# Designing a nanobody against the Tensin-4 SH2 domain

The target is the SH2 domain of human Tensin-4, a protein associated with cell adhesion sites.

Target sequence: WFKPNITREQAIELLRKEEPGAFVIRDSSSYRGSFGLALKVQEVPASAQSRPGEDSNDLIRHFLIESSAKGVHLKGADEEPYFGSLSAFVCQHSIMALALPCKLTIPQ

Starting nanobody sequence: EVQLVESGGGLVKPGGSLRLSCAASGFTISLYTMAWFRQAPGKEREFVSAINFYGFTKYADSVKGRFTISRDNAKNSLYLQMNSLRAEDTAVYYCARSDWFNPEEDDRLYAYWGQGTLVTVSS

Structure prediction before any mutation:
């Protein structure tokens, strides 16, 4: 699930045909020491008919994960713990969604 | 193409009210975190308010209880209701969209910006 060198658009393409809970984690080009979580979600509003070039984006959400001396943390989720690694973050969010819209589905 | 167009700015007396609008095109507004920022002359751009995918809102402390962010999905528009306006609210107000679900108050995480609408609060 860790693909550090892919773009946002490549992450969307990887998840386009996947089921809800499918995800990929990449390095974030926006912040040094941060990761981007792309997550396939279950529902979008009926008014969310995509514009040309954005159809599959409406089901895929991007979350910033911060990495610091305290550990790995979902940005802005004050009630979530800091994790010792991305693997620990993924493992816990596969058991409980916490601040994510759905659980992560670990690939087999 | 993503476009954001603000409107509704103007001159208002202290204690007055004003409603800002932001018309969005090229995307569905309810699927993204949207925010209002403002910049007074000679100052850095500051966070005003945001609304996320779930409809949860966040406000800068300086505007809590006076400003209300909202959206109208049918019109694909973002709004800022500004009540009890003060001289320190004078600024150009910007509508912004983030590609991130959780950008919070960090203006560097907002990739799309409108051109701004001027609000002047003066006696």
């Amino acid at each position: 699930w860790f693909k550090p060198n892919i773009t946002r658009e490549q992450a969307i393409e990887l998840l386009r045909k996947e089921e809800p809970g499918a995800f990929v984690i990449r390095d974030s080009s926006s912040y040094r020491g941060s990761f981007g979580l792309a997550l396939k979600v279950q529902e979008v509003p009926a008014s969310a008919q995509s514009r040309p070039g954005e159809d599959s984006n409406d089901l895929i959400r991007h979350f910033l994960i911060e990495s610091s001396a305290k550990g790995v943390h979902l940005k802005g989720a004050d009630e979530e713990p800091y994790f010792g690694s991305l693997s620990a973050f993924v493992c816990q969010h596969s058991i409980m969604a916490l601040a994510l819209p759905c659980k992560l589905t670990i690939p087999q | 193409e993503v476009q954001l167009v603000e409107s509704g700015g103007g001159l208002v007396k202290p204690g007055g009210s004003l409603r800002l609008s932001c018309a969005a095109s090229g995307f569905t507004i309810s699927l993204y975190t949207m925010a209002w920022f403002r910049q007074a002359p000679g100052k850095e751009r500051e966070f005003v308010s945001a609304i996320n995918f779930y409809g949860f809102t966040k406000y800068a402390d300086s505007v809590k209880g006076r400003f209300t962010i909202s959206r109208d999905n049918a019109k694909n528009s973002l709004y800022l209701q500004m009540n009890s306006l003060r001289a320190e609210d004078t600024a150009v107000y910007y509508c912004a969209r983030s590609d991130w679900f959780n950008p919070e108050e960090d203006d560097r995480l907002y990739a799309y910006w409108g051109q701004g609408t001027l609000v002047t609060v003066s006696s």

The site centres on a target strand carrying Arg61, His62, Phe63 and Leu64. Around it lie the target's loop residues Tyr31, Val44, Pro45, Lys75 and Pro101, and its helical residues Arg8, Ser47, Ala48 and Asp58. The nanobody approaches with its three binding loops, CDR1, CDR2 and CDR3. Numbering runs sequentially along each chain and follows no antibody scheme.

Every structure and binding outcome here comes from computation, with nothing measured. Each variant is built on, and compared with, the current lead, initially the starting nanobody.

## 1. F27E

Problem: Evaluate F27E in CDR1: is the predicted binder better, worse or equivalent?

Solution: Equivalent. Neither phenylalanine nor glutamate keeps a lasting contact with the target, which probably explains why so large a chemical change matters so little. Only improvements are carried forward, so the current lead stands.

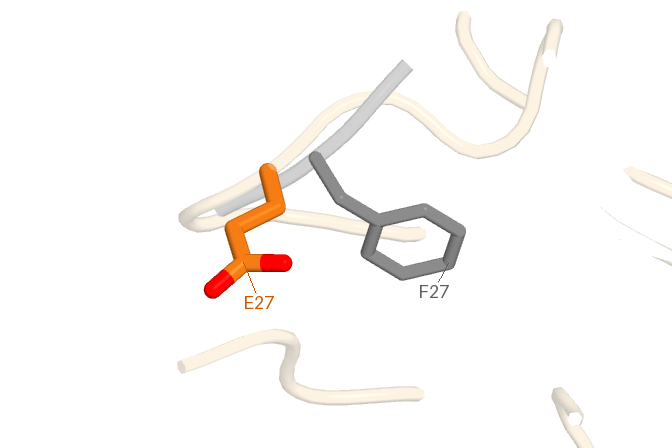
F27E, with the old binder overlaid on the new pose, the old side chain gray and the new orange; target residues, blue in close-ups, are too distant to appear. Each close-up shows one of several predicted models, with close polar atoms joined by dashes; the text goes by what most predictions agree on, which may be fewer bonds.

## 2. T28V

Problem: Would T28V in CDR1 likely compromise the binder's hold on the target?

Solution: Unlikely; the predicted hold stays about the same. Threonine rests against target Ala48, whereas the similarly sized valine only grazes target Pro52. The hydroxyl and the original contact both appear dispensable.

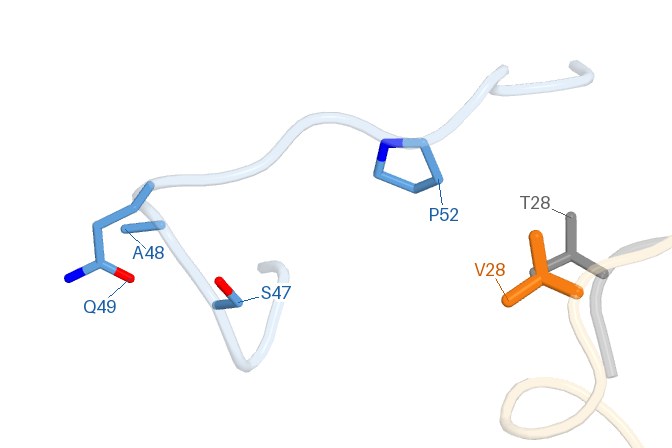
T28V beside target Ser47, Ala48, Gln49 and Pro52.

## 3. D106F

Problem: What is the binding consequence of D106F in CDR3?

Solution: Greatly reduced predicted binding. Aspartate hydrogen-bonds to target Tyr31, but the phenylalanine variant cannot be placed reliably on the target. A bulky ring may disturb this part of the loop, so the lost bond need not be the cause.

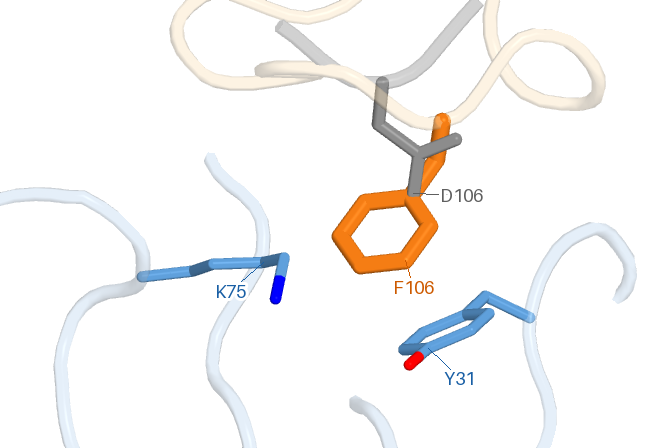
D106F with target Tyr31 and Lys75.

## 4. N102D

Problem: Evaluate N102D in CDR3: better binder, worse binder or equivalent?

Solution: A far worse binder, by prediction. Asparagine lies against target Phe63 and Leu64 and hydrogen-bonds to the backbone of target Leu64 and Lys75. The variant has no trustworthy bound arrangement. Aspartate keeps the shape but exchanges a hydrogen-bond donor for a negative charge, plausibly unwelcome beside backbone carbonyls.

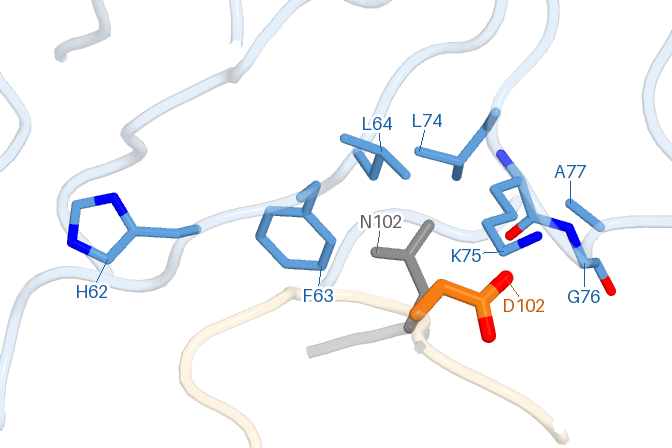
N102D overlaid on the earlier design's pose, near target Phe63, Leu64 and Lys75.

## 5. L109E

Problem: Would L109E in CDR3 likely compromise the binder's hold?

Solution: Yes, severely, according to the prediction. Leucine nestles against target Tyr31, Leu64 and Lys75; with glutamate, the binder's placement becomes uncertain. A ring, a leucine and a lysine's hydrocarbon stem offer a greasy surface, probably a poor place to bury a carboxylate.

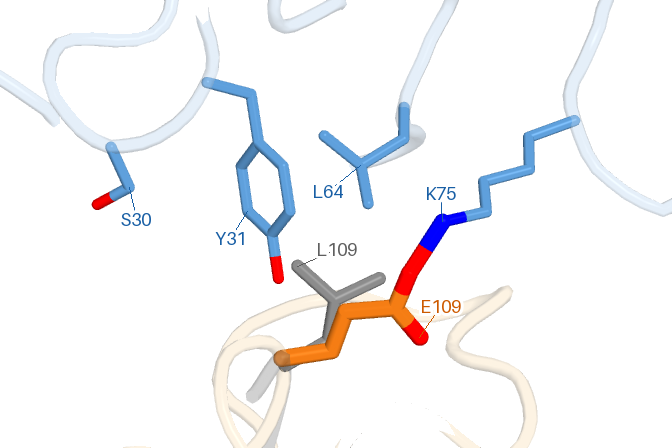
L109E among target Ser30, Tyr31, Leu64 and Lys75.

## 6. F101D

Problem: How would you summarise the effect of F101D, in CDR3, on binding?

Solution: Greatly enhanced predicted binding. Both residues touch target Phe63 and make a backbone-to-backbone hydrogen bond with target His62. Aspartate also meets target Arg61 in a salt bridge, and a short polar group seems to suit this spot better than a large ring.

Elsewhere, binder Ser30 gains a hydrogen bond to the backbone of target Ala48, while binder Asp106 loses its bond to target Tyr31, which is thus apparently not essential. This variant becomes the current lead.

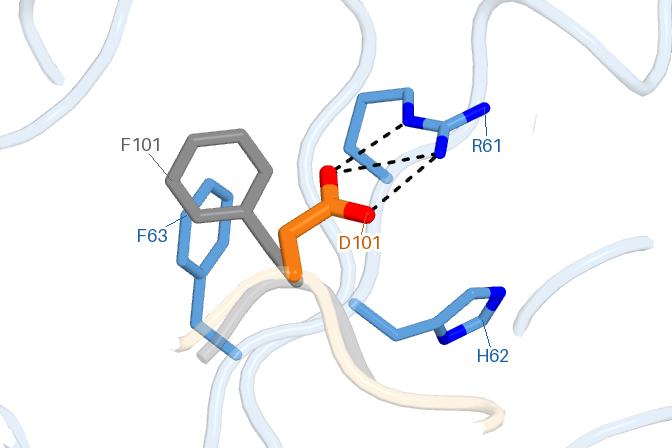
F101D alongside target Arg61, His62 and Phe63.

## 7. N102E

Problem: Does N102E in CDR3 give a better, worse or equivalent binder?

Solution: A far worse predicted binder. Asparagine's hydrogen bonds to the backbone of target Leu64 and Lys75 disappear, and glutamate merely brushes target Phe63, Lys75 and Gly76. Both acids have now fared badly here, suggesting that negative charge is the difficulty.

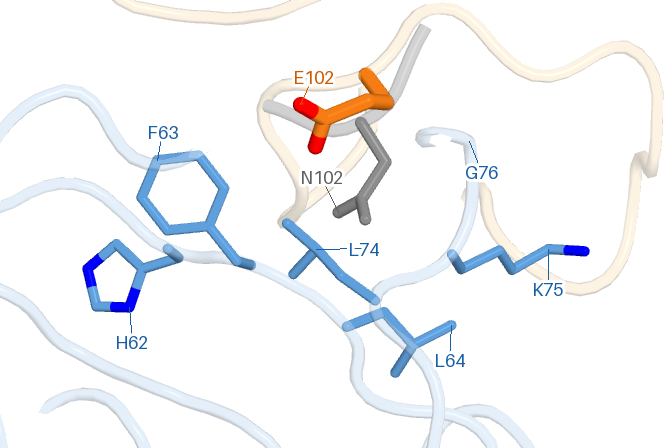
N102E near target Phe63, Leu64, Lys75 and Gly76.

## 8. F53E

Problem: Would F53E in CDR2 likely loosen the binder's hold?

Solution: Yes, a weaker hold is predicted. Phenylalanine covers target Val44, Pro45, Ala48 and Arg61. Glutamate forms a salt bridge with that arginine but gives up the valine and alanine, and binder Tyr54 leaves target Pro101. The new charge pair apparently cannot repay the lost hydrophobic contact.

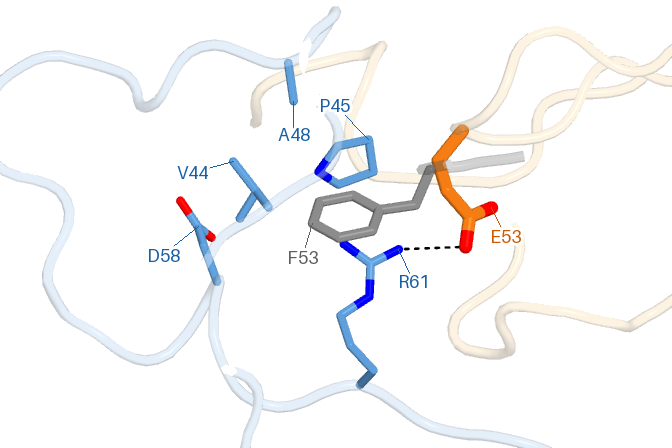
F53E with target Val44, Pro45, Ala48 and Arg61.

## 9. Y54D

Problem: What does Y54D in CDR2 do to binding?

Solution: It reduces predicted binding. Tyrosine leans on target Pro45 and Pro101, and its backbone hydrogen-bonds to target Ser47. Aspartate retains only a glancing touch on the first proline. Aromatic rings stack well against prolines, and a small acid probably cannot substitute.

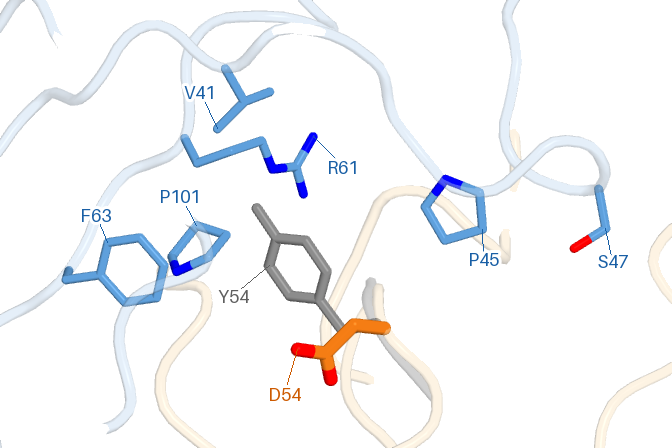
Y54D beside target Pro45, Ser47 and Pro101.

## 10. L31G

Problem: Evaluate L31G in CDR1: better binder, worse binder or equivalent?

Solution: Worse, as computed. The hydrogen bond from this residue's backbone to target Arg61 survives, but leucine's contact with target Asp58 goes. Glycine presumably leaves a gap, and may also make the loop more flexible.

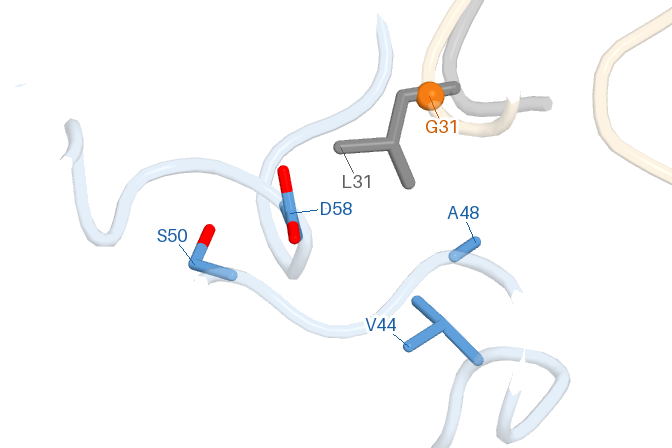
L31G near target Val44, Ala48, Ser50 and Asp58.

## 11. D101Q

Problem: Would D101Q in CDR3 likely compromise the hold on the target?

Solution: Yes, the modelled hold weakens. Glutamine still touches target Arg61 and Phe63 and keeps the backbone bond with target His62, but the salt bridge is gone. Binder Phe53 also slips off target Pro45 and Ala48. Either the missing charge or the longer side chain could be responsible.

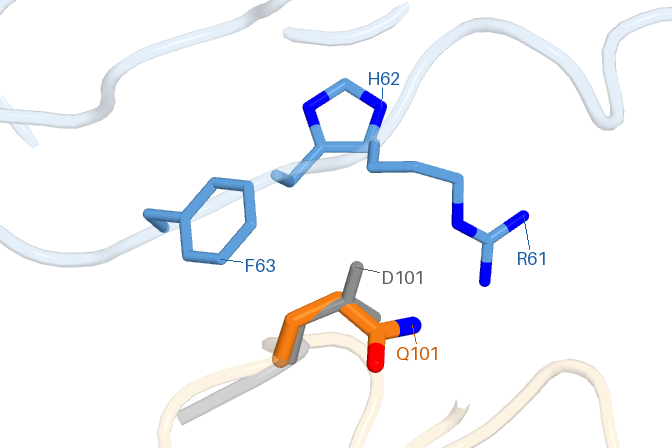
D101Q with target Arg61, His62 and Phe63.

## 12. D101S

Problem: What is the binding consequence of D101S?

Solution: Predicted binding is essentially unaltered. Serine also lacks the salt bridge to target Arg61, yet it keeps the contact with target Phe63 and the backbone pairing with target His62, and adds a hydrogen bond to that histidine's backbone. Since aspartate and serine outdo glutamine and phenylalanine, being short and polar seems to matter more than charge. The current lead keeps Asp101.

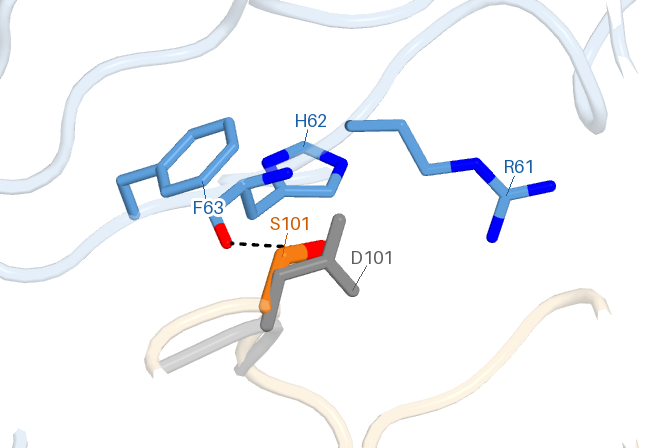
D101S beside target Arg61, His62 and Phe63.

## 13. N102G

Problem: Is the N102G variant a better, worse or equivalent binder?

Solution: Equivalent, by prediction. Glycine gives up asparagine's hydrogen bonds to the backbone of target Leu64 and Lys75 and scarcely reaches the lysine. Binder Pro103 now settles against target Lys75 and Gly76, perhaps compensating. The acids at this position therefore probably suffer more from the charge they add than from the bonds they remove.

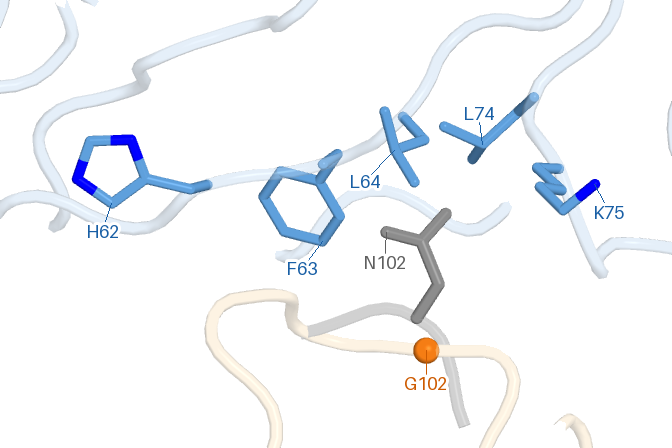
N102G with target Phe63, Leu64 and Lys75.

## 14. W100F

Problem: Would W100F in CDR3 likely weaken the binder's hold?

Solution: Unlikely; it is expected to stay about the same. Both rings sit against target His62, Phe63 and Leu64, with phenylalanine trading target Gly36 for Tyr31. A smaller aromatic side chain appears sufficient to cover the strand.

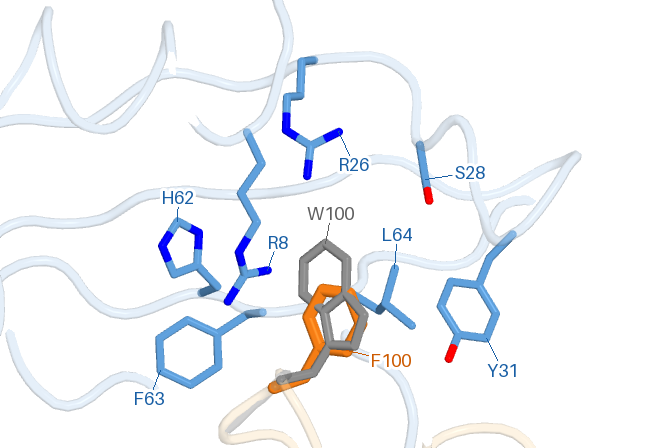
W100F among target Tyr31, His62, Phe63 and Leu64.

## 15. S30R

Problem: How would you summarise the effect of S30R, in CDR1, on binding?

Solution: Little change in predicted binding. Like serine, arginine touches target Ala48 and hydrogen-bonds to its backbone, and it additionally reaches target Ser50. That contact may be worth little, or may be offset as binder Arg108 nears the likewise positive target Lys75.

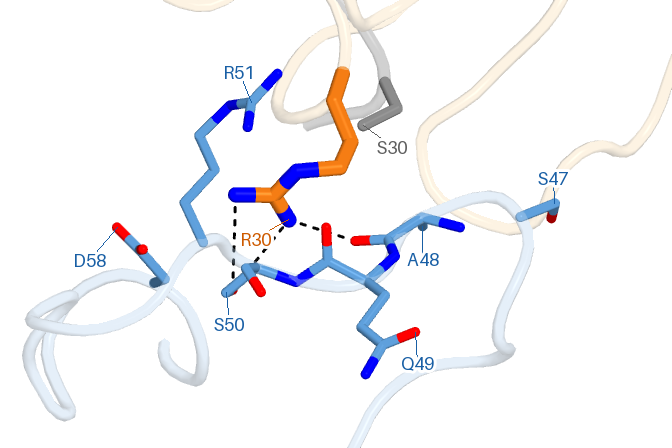
S30R near target Ala48, Ser50 and Asp58.

## 16. S30G and E105R

Problem: Evaluate S30G in CDR1 together with E105R in CDR3: better binder, worse binder or equivalent?

Solution: A better predicted binder. Glycine loses serine's hydrogen bond and only skims target Ala48. Binder Glu105 has no stable partner, whereas arginine there forms a salt bridge with target Asp78. Binder Lys58 also pairs with that aspartate and bonds to the backbone of target Gly76.

Better charge matching is a plausible reason, but neither replacement is tested alone, so neither can take the credit. Both join F101D in the current lead.

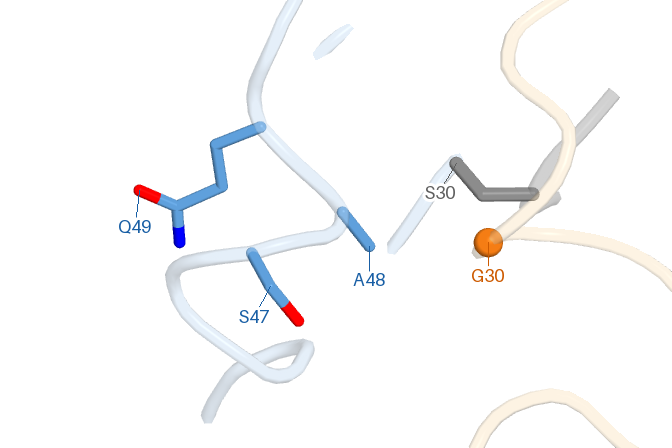
S30G beside target Ser47, Ala48 and Gln49.

## 17. L31F and F53L

Problem: Would L31F in CDR1, combined with F53L in CDR2, likely compromise the hold?

Solution: Yes, the prediction is a weaker hold. At binder position 31, phenylalanine keeps target Ala48 and Asp58, loses Val44 and leans on Arg61. At position 53, leucine keeps target Arg61 and exchanges Pro101 for Val44, Pro45 and Ala48. The surface remains well covered, so the contacts do not explain the decline, and neither replacement can be singled out.

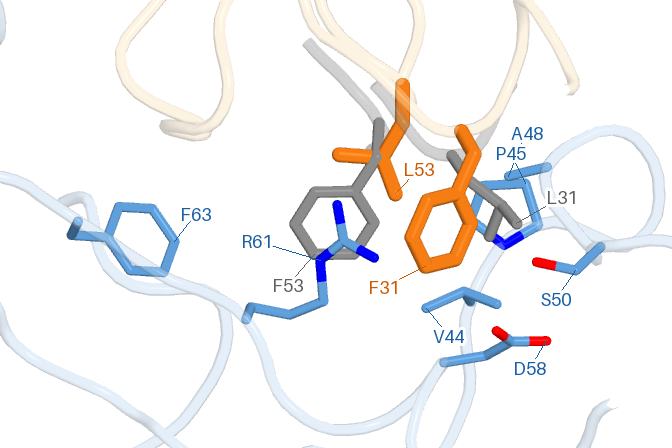
L31F and F53L with target Val44, Pro45, Ala48, Asp58 and Arg61.

## 18. L31E

Problem: What is the binding consequence of L31E in CDR1?

Solution: Sharply reduced predicted binding. Leucine fits against target Val44, Ala48 and Asp58. Glutamate keeps the backbone's bond to target Arg61 but loses this packing and brings its negative charge close to the aspartate. The bridge between binder Arg105 and target Asp78 also breaks. Repulsion probably adds to the cost of removing leucine already seen with glycine.

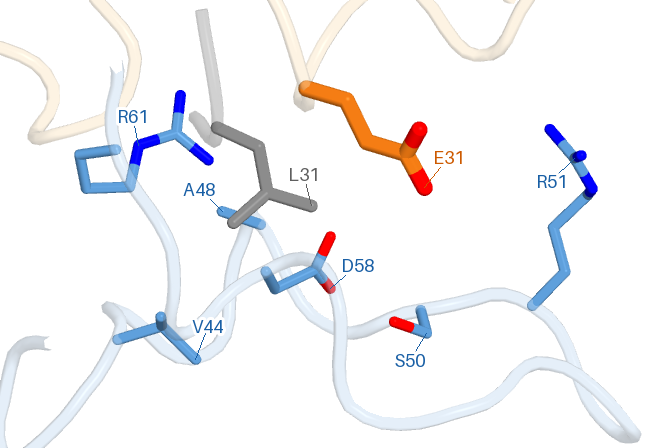
L31E near target Val44, Ala48, Asp58 and Arg61.

## 19. F56R

Problem: Evaluate F56R in CDR2: better binder, worse binder or equivalent?

Solution: Better, as computed. Neither residue is in steady contact with the target, so the effect seems indirect. Binder Tyr54 regains target Pro45, and both its backbone and the binder's framework Arg71 gain hydrogen bonds to target Ser47. Meanwhile, binder Lys58 lets go of target Gly76 and Asp78. These mixed shifts offer no clear explanation, but F56R is carried forward.

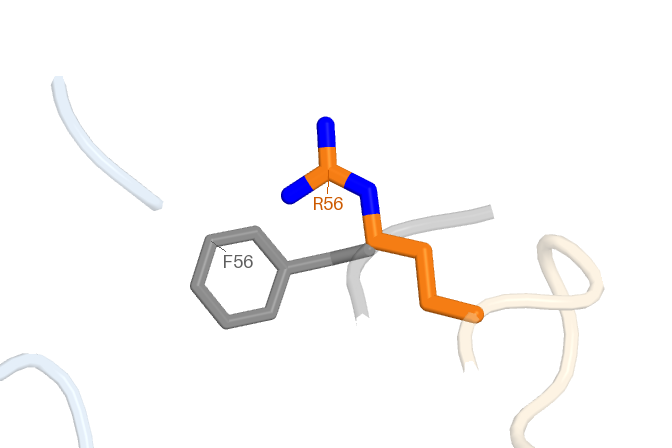
F56R, with no target residue near enough to be drawn.

## What this target wants from a binder

The best design overall carries S30G, F56R, F101D and E105R, and is predicted to bind far better than the starting nanobody.

Final sequence: EVQLVESGGGLVKPGGSLRLSCAASGFTIGLYTMAWFRQAPGKEREFVSAINFYGRTKYADSVKGRFTISRDNAKNSLYLQMNSLRAEDTAVYYCARSDWDNPERDDRLYAYWGQGTLVTVSS

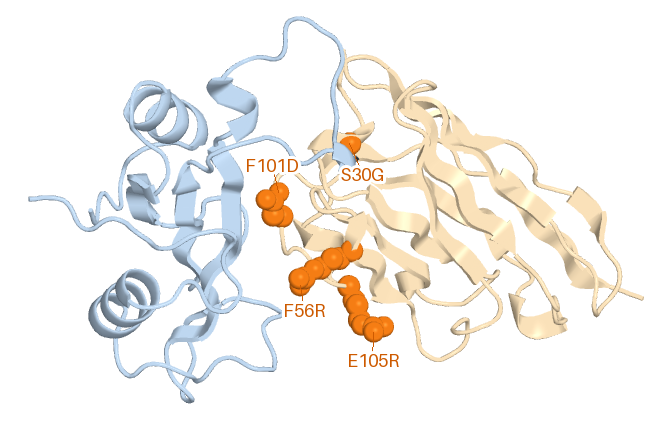
The whole final complex, with the target pale blue, the binder pale orange and the side chains that differ from the start as orange spheres.

The predictions favor a CDR3 laid along the target strand from Arg61 to Leu64. Binder position 100 covers it with an aromatic ring, either tryptophan or phenylalanine. Position 101 does best with a short polar side chain, aspartate or serine, while its backbone pairs with target His62. Binder position 102 accepts asparagine or glycine, and leucine at 109 suits the surface formed by target Tyr31, Leu64 and Lys75.

In the other loops, they favor hydrophobic side chains: binder Leu31 beside target Asp58, binder Phe53 across target Val44, Pro45, Ala48 and Arg61, and binder Tyr54 against target Pro45 and Pro101. Arginine at binder position 56 and the pairing of Gly30 with Arg105 are also favored, although none keeps a steady target contact in the final complex.

The predictions argue against acids at binder positions 31, 53, 54, 102 and 109, glycine at 31, longer or bulkier residues at 101, and phenylalanine at 106. Even beside the same target Arg61, an acid helps at binder position 101 and hurts at 53, so a salt bridge appears worthwhile only where the surrounding packing survives.